# Mutations in a minibinder against a bacterial DUF3859 domain

The chemical problem at this site is to cover exposed aromatic side chains, proline-rich loops and a strand edge while also accommodating the charged residues among them. Nonpolar surfaces need a close fit, and polar groups need partners to replace the water they lose. The target is a bacterial DUF3859 domain-containing protein, and the binder is a 92-residue minibinder.

Target sequence: MAKKKPDVSMHSHGLYDGWDRESKDLPNLVKITTEIETALDVEFGYILRIRNARNSKITFRIEHPPFKGPGGGIAPPFVGELYVKTNDFRFFLGDTIWAPVEDKRGEWRLITWLDGEKVADKTLTMV

Starting binder: MKEKEREAYFESVVANAERLYERFLKYAARHGGLDDVIPSQDYTLTAKNGKPHTLKITSRQLLRARRKGIGTEEFVRQYFEAFMEKYERSER

Predicted starting complex, target first:
């Protein structure tokens, strides 16, 4: 049986409803946008649809405005990895604004790789 | 490093580690389980001699600690002390 080629598309991006700590569902899209108002608990990002890639490795990175981290330097980027669970998989990458709010304004670059190949690279601006 | 600065740095590392753990829980819940998302963060101090010293904290370490009844602050404190000792030796 011939192996189907992996396919990655951006299902949605922008503003999503807030995270419910008790929910296992992906967040719901509120508005397609690359500019989101910066306020406490605002969730933003994108959802990728990944097909024909069960057991492929996702790696990701969120580059954020240079708010301070420990020791007075720039806080480190958020990075991680996970494996694709099914041959029709949805992956949310994003963040939720936390206090202090003011230093979270600016460009947030959200990058996703699938088995080392960049498959998404989106910048959202928190205004 | 002065004692007030050291304590503020420790508190900042703990706060960032708590955020890392919360992000991990969110991603795990949405994407199929706790064992599949392994975010991490590095904390680097560079000594006067130019030598970098790095403390790495991973979501898996934090999860394992929680399963043993060890919270984020207690976990970080255990590793933070050794990390600071190495850095301070390089400062002498």
């Amino acid at each position: 049986m011939a192996k189907k080629k992996p396919d990655v598309s951006m299902h949605s991006h922008g503003l999503y409803d807030g995270w419910d700590r008790e929910s296992k569902d992906l967040p719901n899209l509120v508005k397609i946008t690359t500019e989101i108002e910066t306020a406490l608990d605002v969730e933003f990002g994108y959802i990728l649809r990944i097909r024909n890639a069960r057991n492929s490795k996702i790696t990701f990175r969120i580059e954020h405005p240079p708010f301070k981290g420990p020791g007075g330097g720039i806080a480190p980027p958020f990075v991680g990895e996970l494996y694709v669970k099914t041959n029709d998989f949805r992956f949310f990458l994003g963040d939720t604004i936390w206090a202090p709010v003011e230093d979270k304004r600016g460009e947030w670059r959200l990058i996703t790789w699938l088995d080392g190949e960049k498959v998404a690279d989106k910048t959202l601006t928190m205004v | 490093m002065k004692e007030k600065e050291r304590e503020a740095y420790f508190e900042s590392v703990v706060a960032n580690a708590e955020r890392l753990y919360e992000r991990f829980l969110k991603y795990a819940a949405r994407h199929g389980g706790l064992d599949d998302v392994i975010p991490s963060q590095d904390y680097t101090l560079t000594a006067k001699n130019g030598k970098p010293h790095t403390l790495k904290i991973t979501s898996r370490q934090l999860l394992r600690a929680r399963r043993k009844g060890i919270g984020t602050e207690e976990f970080v404190r255990q590793y933070f002390e050794a990390f600071m000792e190495k850095y301070e030796r390089s400062e002498r």

All structures and binding outcomes here are computed, not measured. Each trial is compared with the baseline, the best design up to that point.

Trial 1. Mutating Glu22 to Val and Arg23 to Asp is predicted to leave a much weaker binder. In the baseline, these first-helix residues form salt bridges with target Arg21 and Asp95 respectively, and Arg23 also lies against target Phe78. The variant has no reliable modelled placement. Removing one charge and reversing the other plausibly spoils both pairings, though their effects cannot be separated.

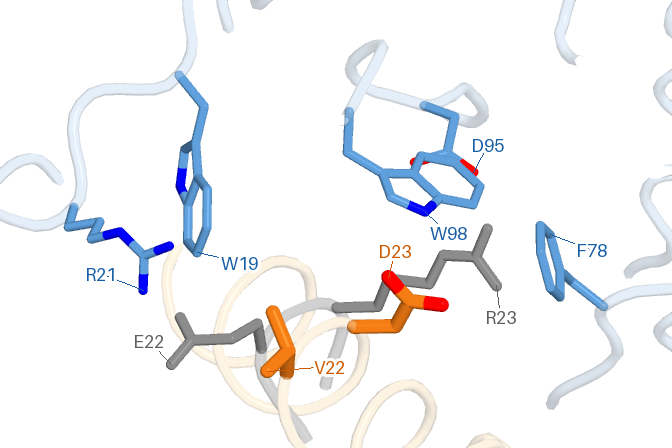
Glu22 to Val and Arg23 to Asp near target Arg21, Phe78 and Asp95, with old side chains gray, new ones orange and target residues blue. Throughout, dashed lines are the polar contacts of just the one model drawn; the text counts only contacts that most of the models share.

Trial 2. Swapping in Phe for Tyr9 and Trp for His31 is expected to weaken binding greatly. Both belong to the first helix: Tyr9 rests on target Pro70 and Gly71, while His31 nestles among target Leu82, Phe89, Phe91 and Phe92 and hydrogen-bonds to the Phe92 backbone. No dependable complex emerges. Tryptophan may be too large for that niche, but neither mutation is tested alone.

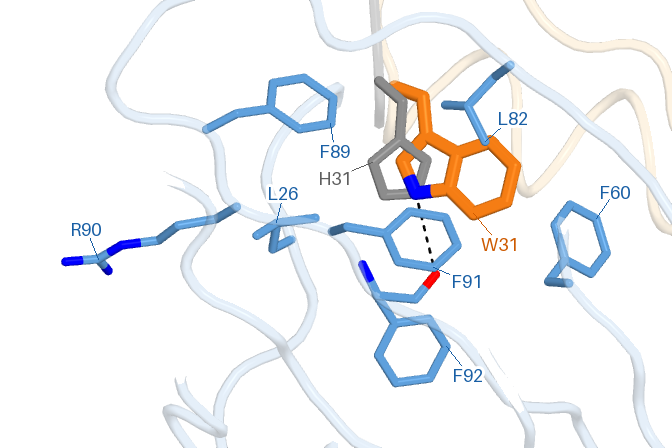
His31 to Trp among target Leu82, Phe89, Phe91 and Phe92.

Trial 3. The Tyr27 to Leu variant, modelled with the target, appears to be a stronger binder. From the first helix, tyrosine touches target Phe78, Phe91 and Leu93 and hydrogen-bonds to the Gly94 backbone. Leucine instead meets target Phe60. Binder Gln41 gains a hydrogen bond to the target Pro76 backbone, while His31 loses target Phe89. A compact nonpolar side chain may seat better in this aromatic patch. Leu27 joins the baseline.

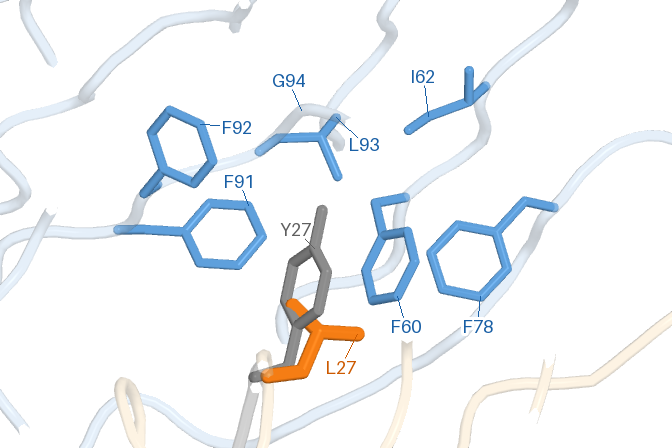
Tyr27 to Leu near target Phe60, Phe78, Phe91 and Gly94.

Trial 4. Leu25 to Lys with Val37 to Arg is predicted to be strongly affinity-reducing. Leu25, in the first helix, only grazes target Trp19, whereas Val37, in a loop, sits against target Leu82. The variant cannot be placed with confidence. A long, charged arginine seems ill suited to that nonpolar contact, although the lysine may contribute.

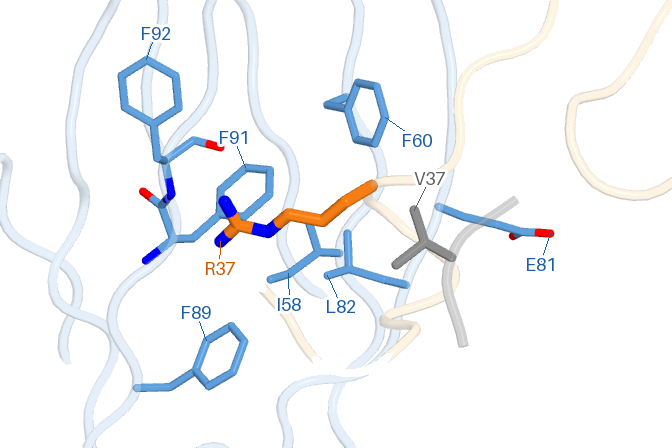
Val37 to Arg near target Leu82, Phe89 and Phe91, with the variant laid onto the earlier design's pose.

Trial 5. Upon mutation of Glu22 to Asp, the complex is predicted to form far less readily. The salt bridge with target Arg21 survives, but binder Ala8 loses target Gly71, and Gln41 loses its hydrogen bond to target Pro76. The shorter side chain may keep its partner only by shifting the binder, and aspartate is also less favorable in a helix.

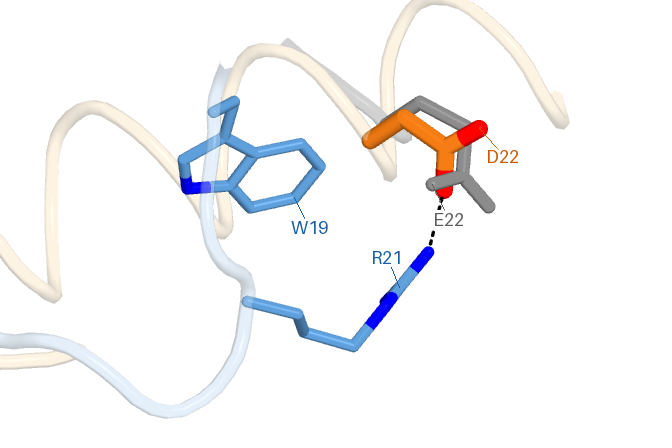
Glu22 to Asp beside target Trp19 and Arg21.

Trial 6. Ile38 to Thr is predicted to make the binder stronger. This residue lies in the binder's first strand and pairs backbone to backbone with target Glu81. Threonine keeps the pairing and trades isoleucine's packing on Glu81 for a further hydrogen bond to its backbone. A hydroxyl on a strand-favoring, branched side chain seems to suit this polar edge. Thr38 is carried forward.

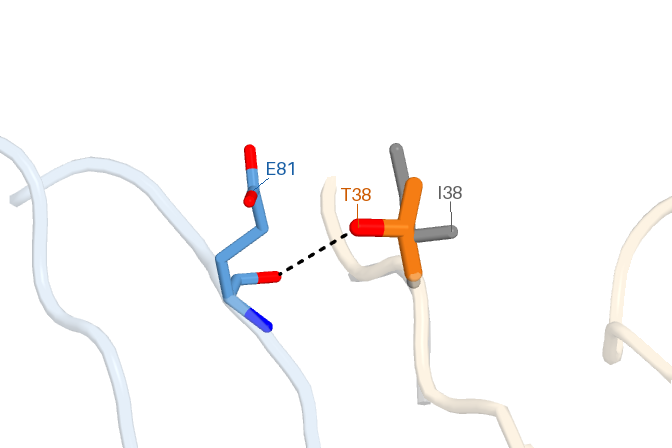
Ile38 to Thr beside target Glu81.

Trial 7. Swapping in Glu for Asp42 and Trp for Tyr43 is expected to strengthen binding. Further along the same strand, position 42 only brushes target Pro76 with either acid. Tyr43 contacts target Ile74 and Pro76, while tryptophan keeps just Pro76. A broader ring may cover proline better, but the contacts do not explain the gain or assign it to either mutation. Both enter the baseline.

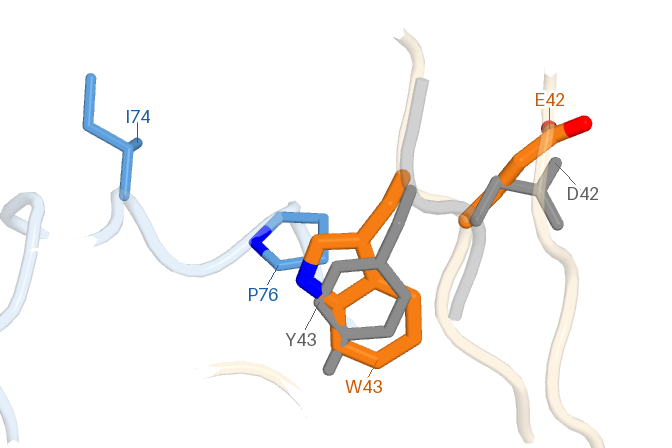
Asp42 to Glu and Tyr43 to Trp near target Ile74 and Pro76.

Trial 8. In the model, the Val37 to Asn variant is seemingly a much weaker binder. Valine's packing against target Leu82 gives way to glancing contact with Glu81 and Leu82. Asparagine is similar in size but polar, which suggests that this loop position needs a nonpolar surface. That also fits the arginine-bearing variant of trial 4.

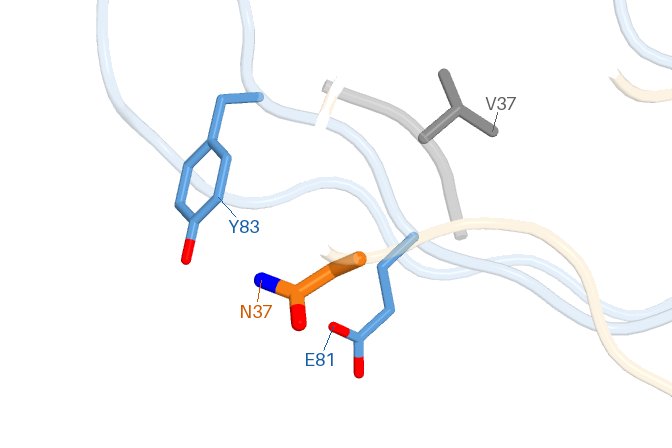
Val37 to Asn near target Glu81 and Tyr83, with the old binder laid onto the new pose.

Trial 9. Pro39 to Val is computed to be affinity-enhancing. Both residues rest on target Phe78 from the binder's first strand, but in the variant binder His31 also reaches target Leu26 and regains Phe89. Valine favors strand geometry and has the backbone NH that proline lacks, so it may let the neighboring interface settle more closely. Val39 is retained.

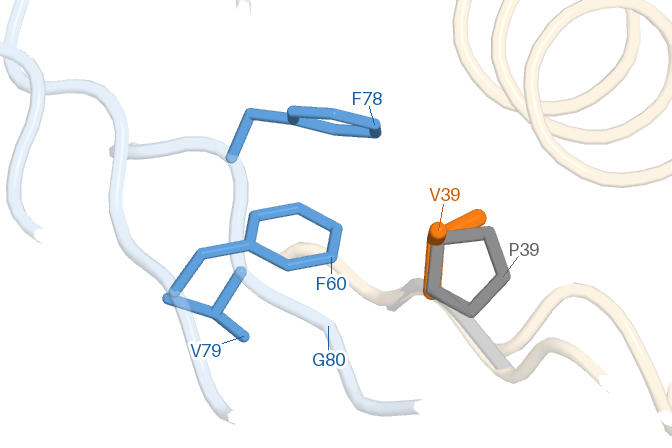
Pro39 to Val near target Phe60, Phe78, Val79 and Gly80.

Trial 10. With Val39 to Leu and Met84 to Val, the complex is predicted to form less readily. Position 39 moves its contact from target Phe78 to Phe60, and binder Gln41 picks up Phe78. Position 84, in the third helix, has no lasting target contact with either residue. Leucine may fit the strand less well, but an effect of Val84 on the binder's fold is also possible.

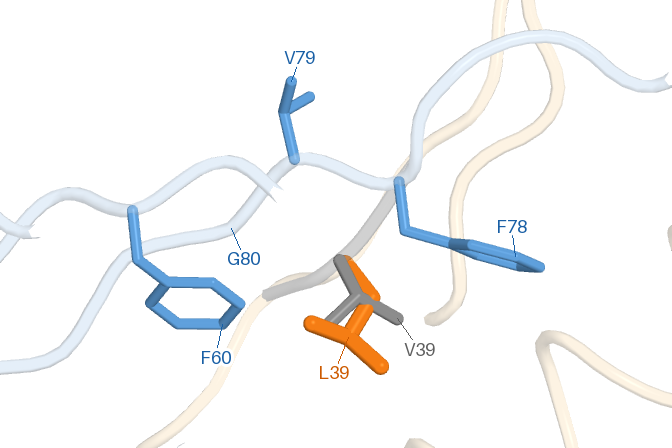
Val39 to Leu near target Phe60 and Phe78.

Trial 11. Tyr9 to Leu leaves a binder predicted to be about equally good. Tyrosine touches target Gly73 in this baseline, whereas leucine makes no persistent contact. The ring therefore seems dispensable, which casts more suspicion on Trp31 in trial 2, although that baseline differed. Tyr9 stays.

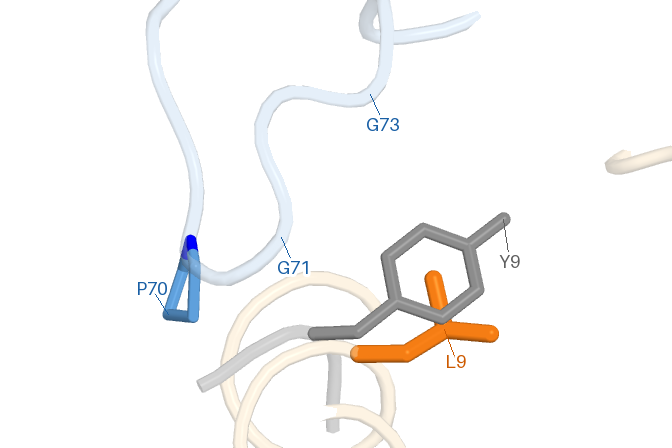
Tyr9 to Leu near target Pro70, Gly71 and Gly73.

Trial 12. Swapping in Trp for Arg30 and Phe for Trp43 is expected to weaken binding. From the first helix, Arg30 lies against target Trp19, Leu26 and Pro27 and forms a salt bridge with target Glu43. Tryptophan keeps the packing, loses the bridge, and adds target Phe92 and a hydrogen bond to the Asp25 backbone. Binder His31 loses target Leu26, while Phe43 still covers target Pro76. Either crowding near His31 or the smaller ring at binder position 43 could be responsible.

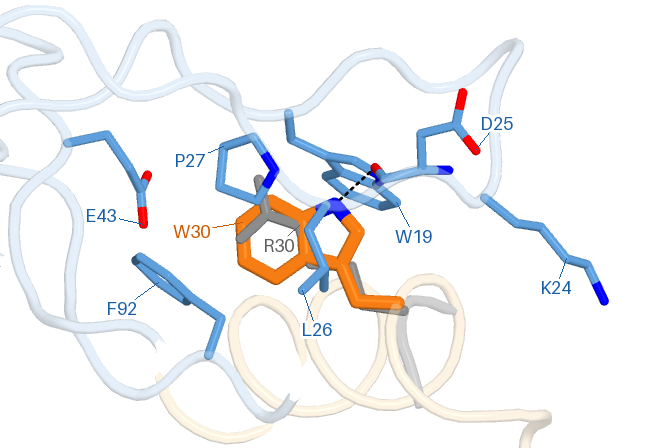
Arg30 to Trp among target Trp19, Asp25, Leu26, Pro27, Glu43 and Phe92.

Trial 13. The variant with Asn16 to Gln and Arg30 to Lys is modelled as a much weaker binder. Position 16, in the first helix, moves from target Ala75 to Pro70, and binder Tyr9, Ser12 and Val13 gain contacts on that loop. Lys30 behaves like Trp30, losing target Glu43 and reaching Phe92 and the Asp25 backbone, while binder His31 again loses target Leu26. Together the mutations may seat the helix less favorably.

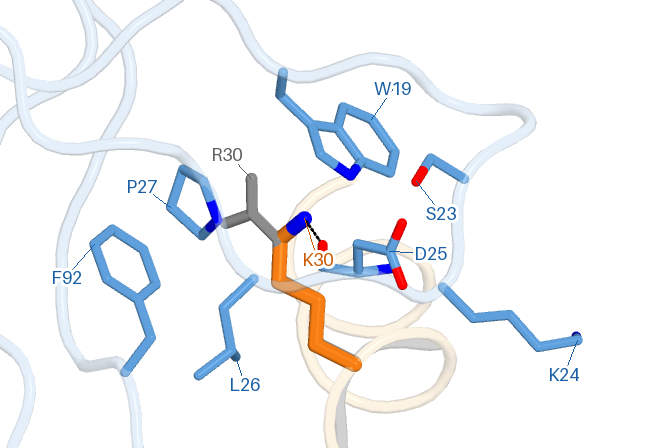
Arg30 to Lys among target Trp19, Asp25, Leu26, Pro27 and Phe92.

Trial 14. Arg30 to Ser is predicted to be roughly affinity-neutral. Serine gives up arginine's packing and salt bridge but hydrogen-bonds to target Trp19 and the Asp25 backbone. Binder Lys26 trades its bridge with target Glu43 for a hydrogen bond to the Trp19 backbone, while binder Arg23 and Leu25 gain packing on target Asp95 and Arg21 respectively. These gains may compensate, and losing Glu43 seems insufficient to explain trials 12 and 13. The baseline keeps Arg30.

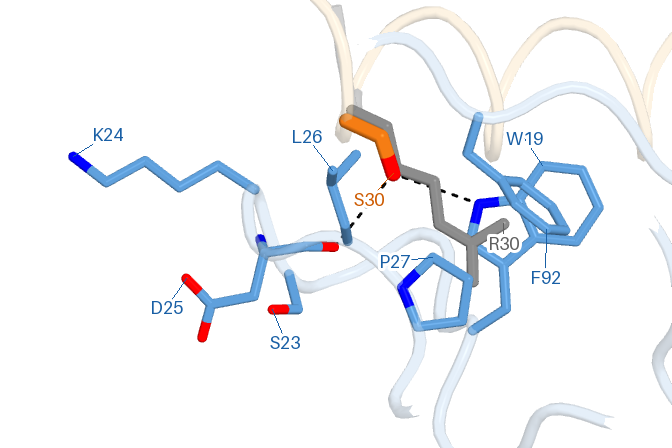
Arg30 to Ser near target Trp19, Asp25, Leu26 and Pro27.

Trial 15. Upon mutation of Lys26 to Val, the complex is expected to form about as readily. This first-helix position keeps its contact with target Trp19 but loses the salt bridge to Glu43 and the hydrogen bond to Thr96. Binder Arg23 gains packing on target Asp95. Lysine's polar contacts may do little more than repay the cost of shedding water. The baseline is unchanged.

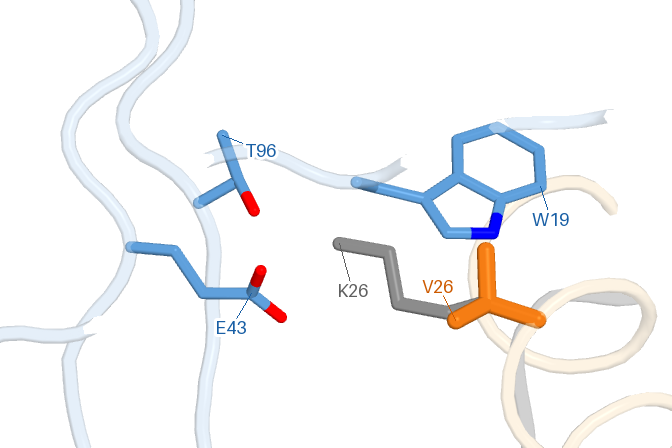
Lys26 to Val near target Trp19, Glu43 and Thr96.

Trial 16. Asn16 to Gln alone is predicted to leave a weaker binder. As in trial 13, it exchanges target Ala75 for Pro70, while binder Tyr9 gains target Gly71, and binder Ser12 and Val13 gain Pro70. The longer amide may favor a poorer arrangement against this loop despite the added contacts. The loss is smaller than in trial 13, suggesting that Lys30 adds a penalty there.

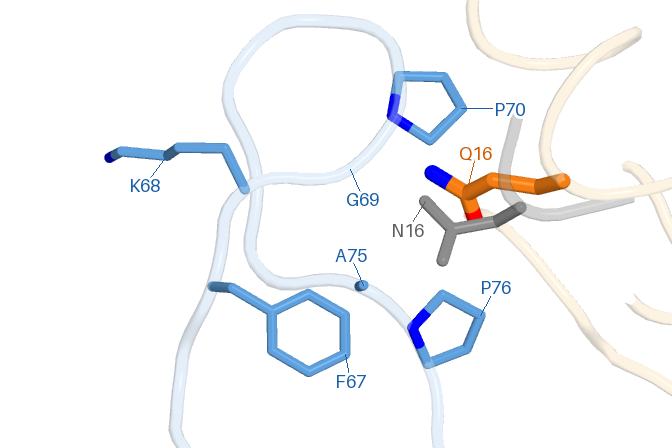
Asn16 to Gln near target Pro70, Ala75 and Pro76.

Trial 17. Swapping in Glu for Asp36 is expected to give a binder of similar strength. Either acid in this loop forms a salt bridge with target Lys85, and binder Val39 gains contact with target Phe60 in the variant. A loop may absorb a change in length more easily than the helix does at position 22. Asp36 stays.

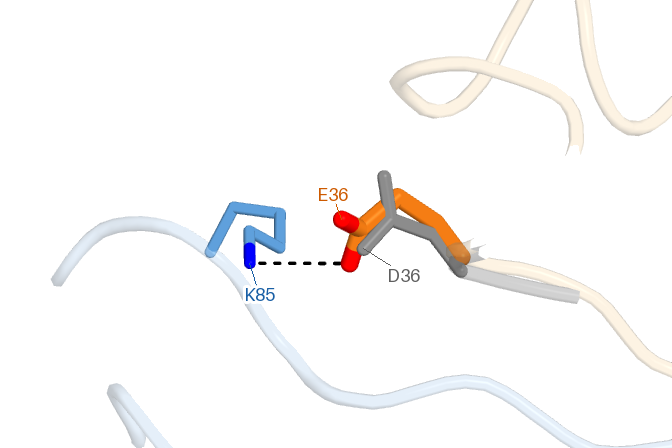
Asp36 to Glu beside target Lys85.

Trial 18. The Lys86 to Glu variant, modelled with the target, seems no different as a binder. This third-helix position makes no sustained target contact with either charge, which probably explains why the reversal is tolerated. It is not carried forward.

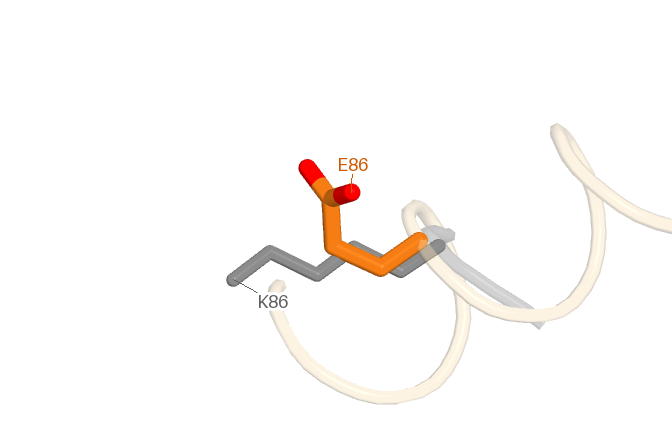
Lys86 to Glu, with no target residue close enough to be drawn.

Trial 19. Ala29 to Lys is computed to be about affinity-neutral. Alanine, in the first helix, hardly reaches target Lys24. Lysine lies against it and hydrogen-bonds to the target Arg21 backbone, while binder Val39 gains target Gly80. Restraining a flexible side chain near other positive charges may offset these gains. Ala29 stays.

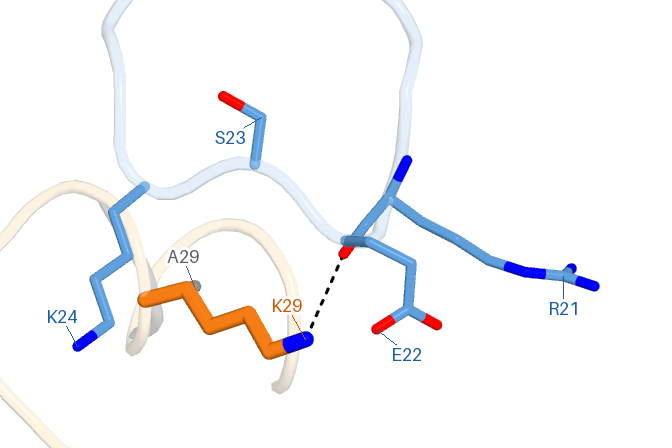
Ala29 to Lys near target Arg21 and Lys24.

The best design overall is the baseline set in trial 9, carrying Tyr27 to Leu, Ile38 to Thr, Pro39 to Val, Asp42 to Glu and Tyr43 to Trp. It is predicted to bind far better than the starting design, with a confidently modelled interface.

Final binder: MKEKEREAYFESVVANAERLYERFLKLAARHGGLDDVTVSQEWTLTAKNGKPHTLKITSRQLLRARRKGIGTEEFVRQYFEAFMEKYERSER

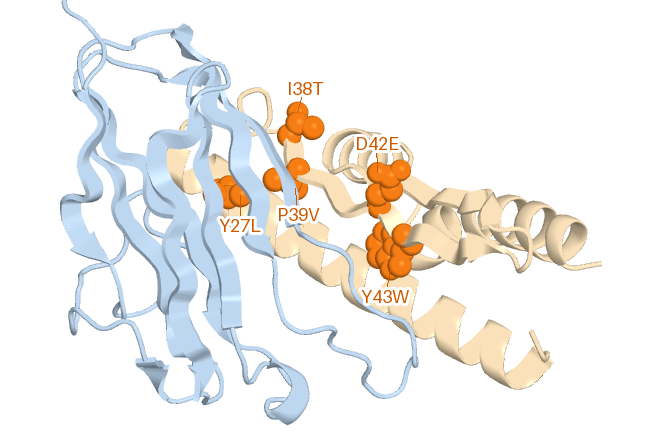
The whole final complex, with the target pale blue, the binder pale orange and side chains that differ from the start as orange spheres.

The predictions favor a binder that covers the target's aromatic patch with modestly sized side chains and pairs a strand along its edge. Binder Leu27 meets target Phe60 and Phe78, binder Leu20 and Val39 also cover Phe78, and binder Val37 supplies a nonpolar partner for target Leu82. His31 fills the niche by target Phe89, Phe91 and Phe92, though its replacement is never tested alone. Binder Thr38 and Ser40 pair with the backbones of target Glu81 and Val79, with a hydroxyl favored at position 38. Binder Glu42 and Trp43, beside target Pro76, are supported only as a pair.

Among polar contacts, the predictions favor Glu22 for target Arg21 and Asn16 against target Ala75. Binder Arg19 and Arg23 pair with target Asp95, though neither is tested singly. Positions 9, 26, 29, 36 and 86 tolerate the single mutations tried, and position 30 accepts serine. The predictions argue against shortening Glu22, lengthening Asn16, making Val37 polar, or restoring Tyr27 or Pro39, and less certainly against Trp31, Leu39, and Lys or Trp at position 30. At this site, additional contacts alone are a poor guide to predicted binding strength.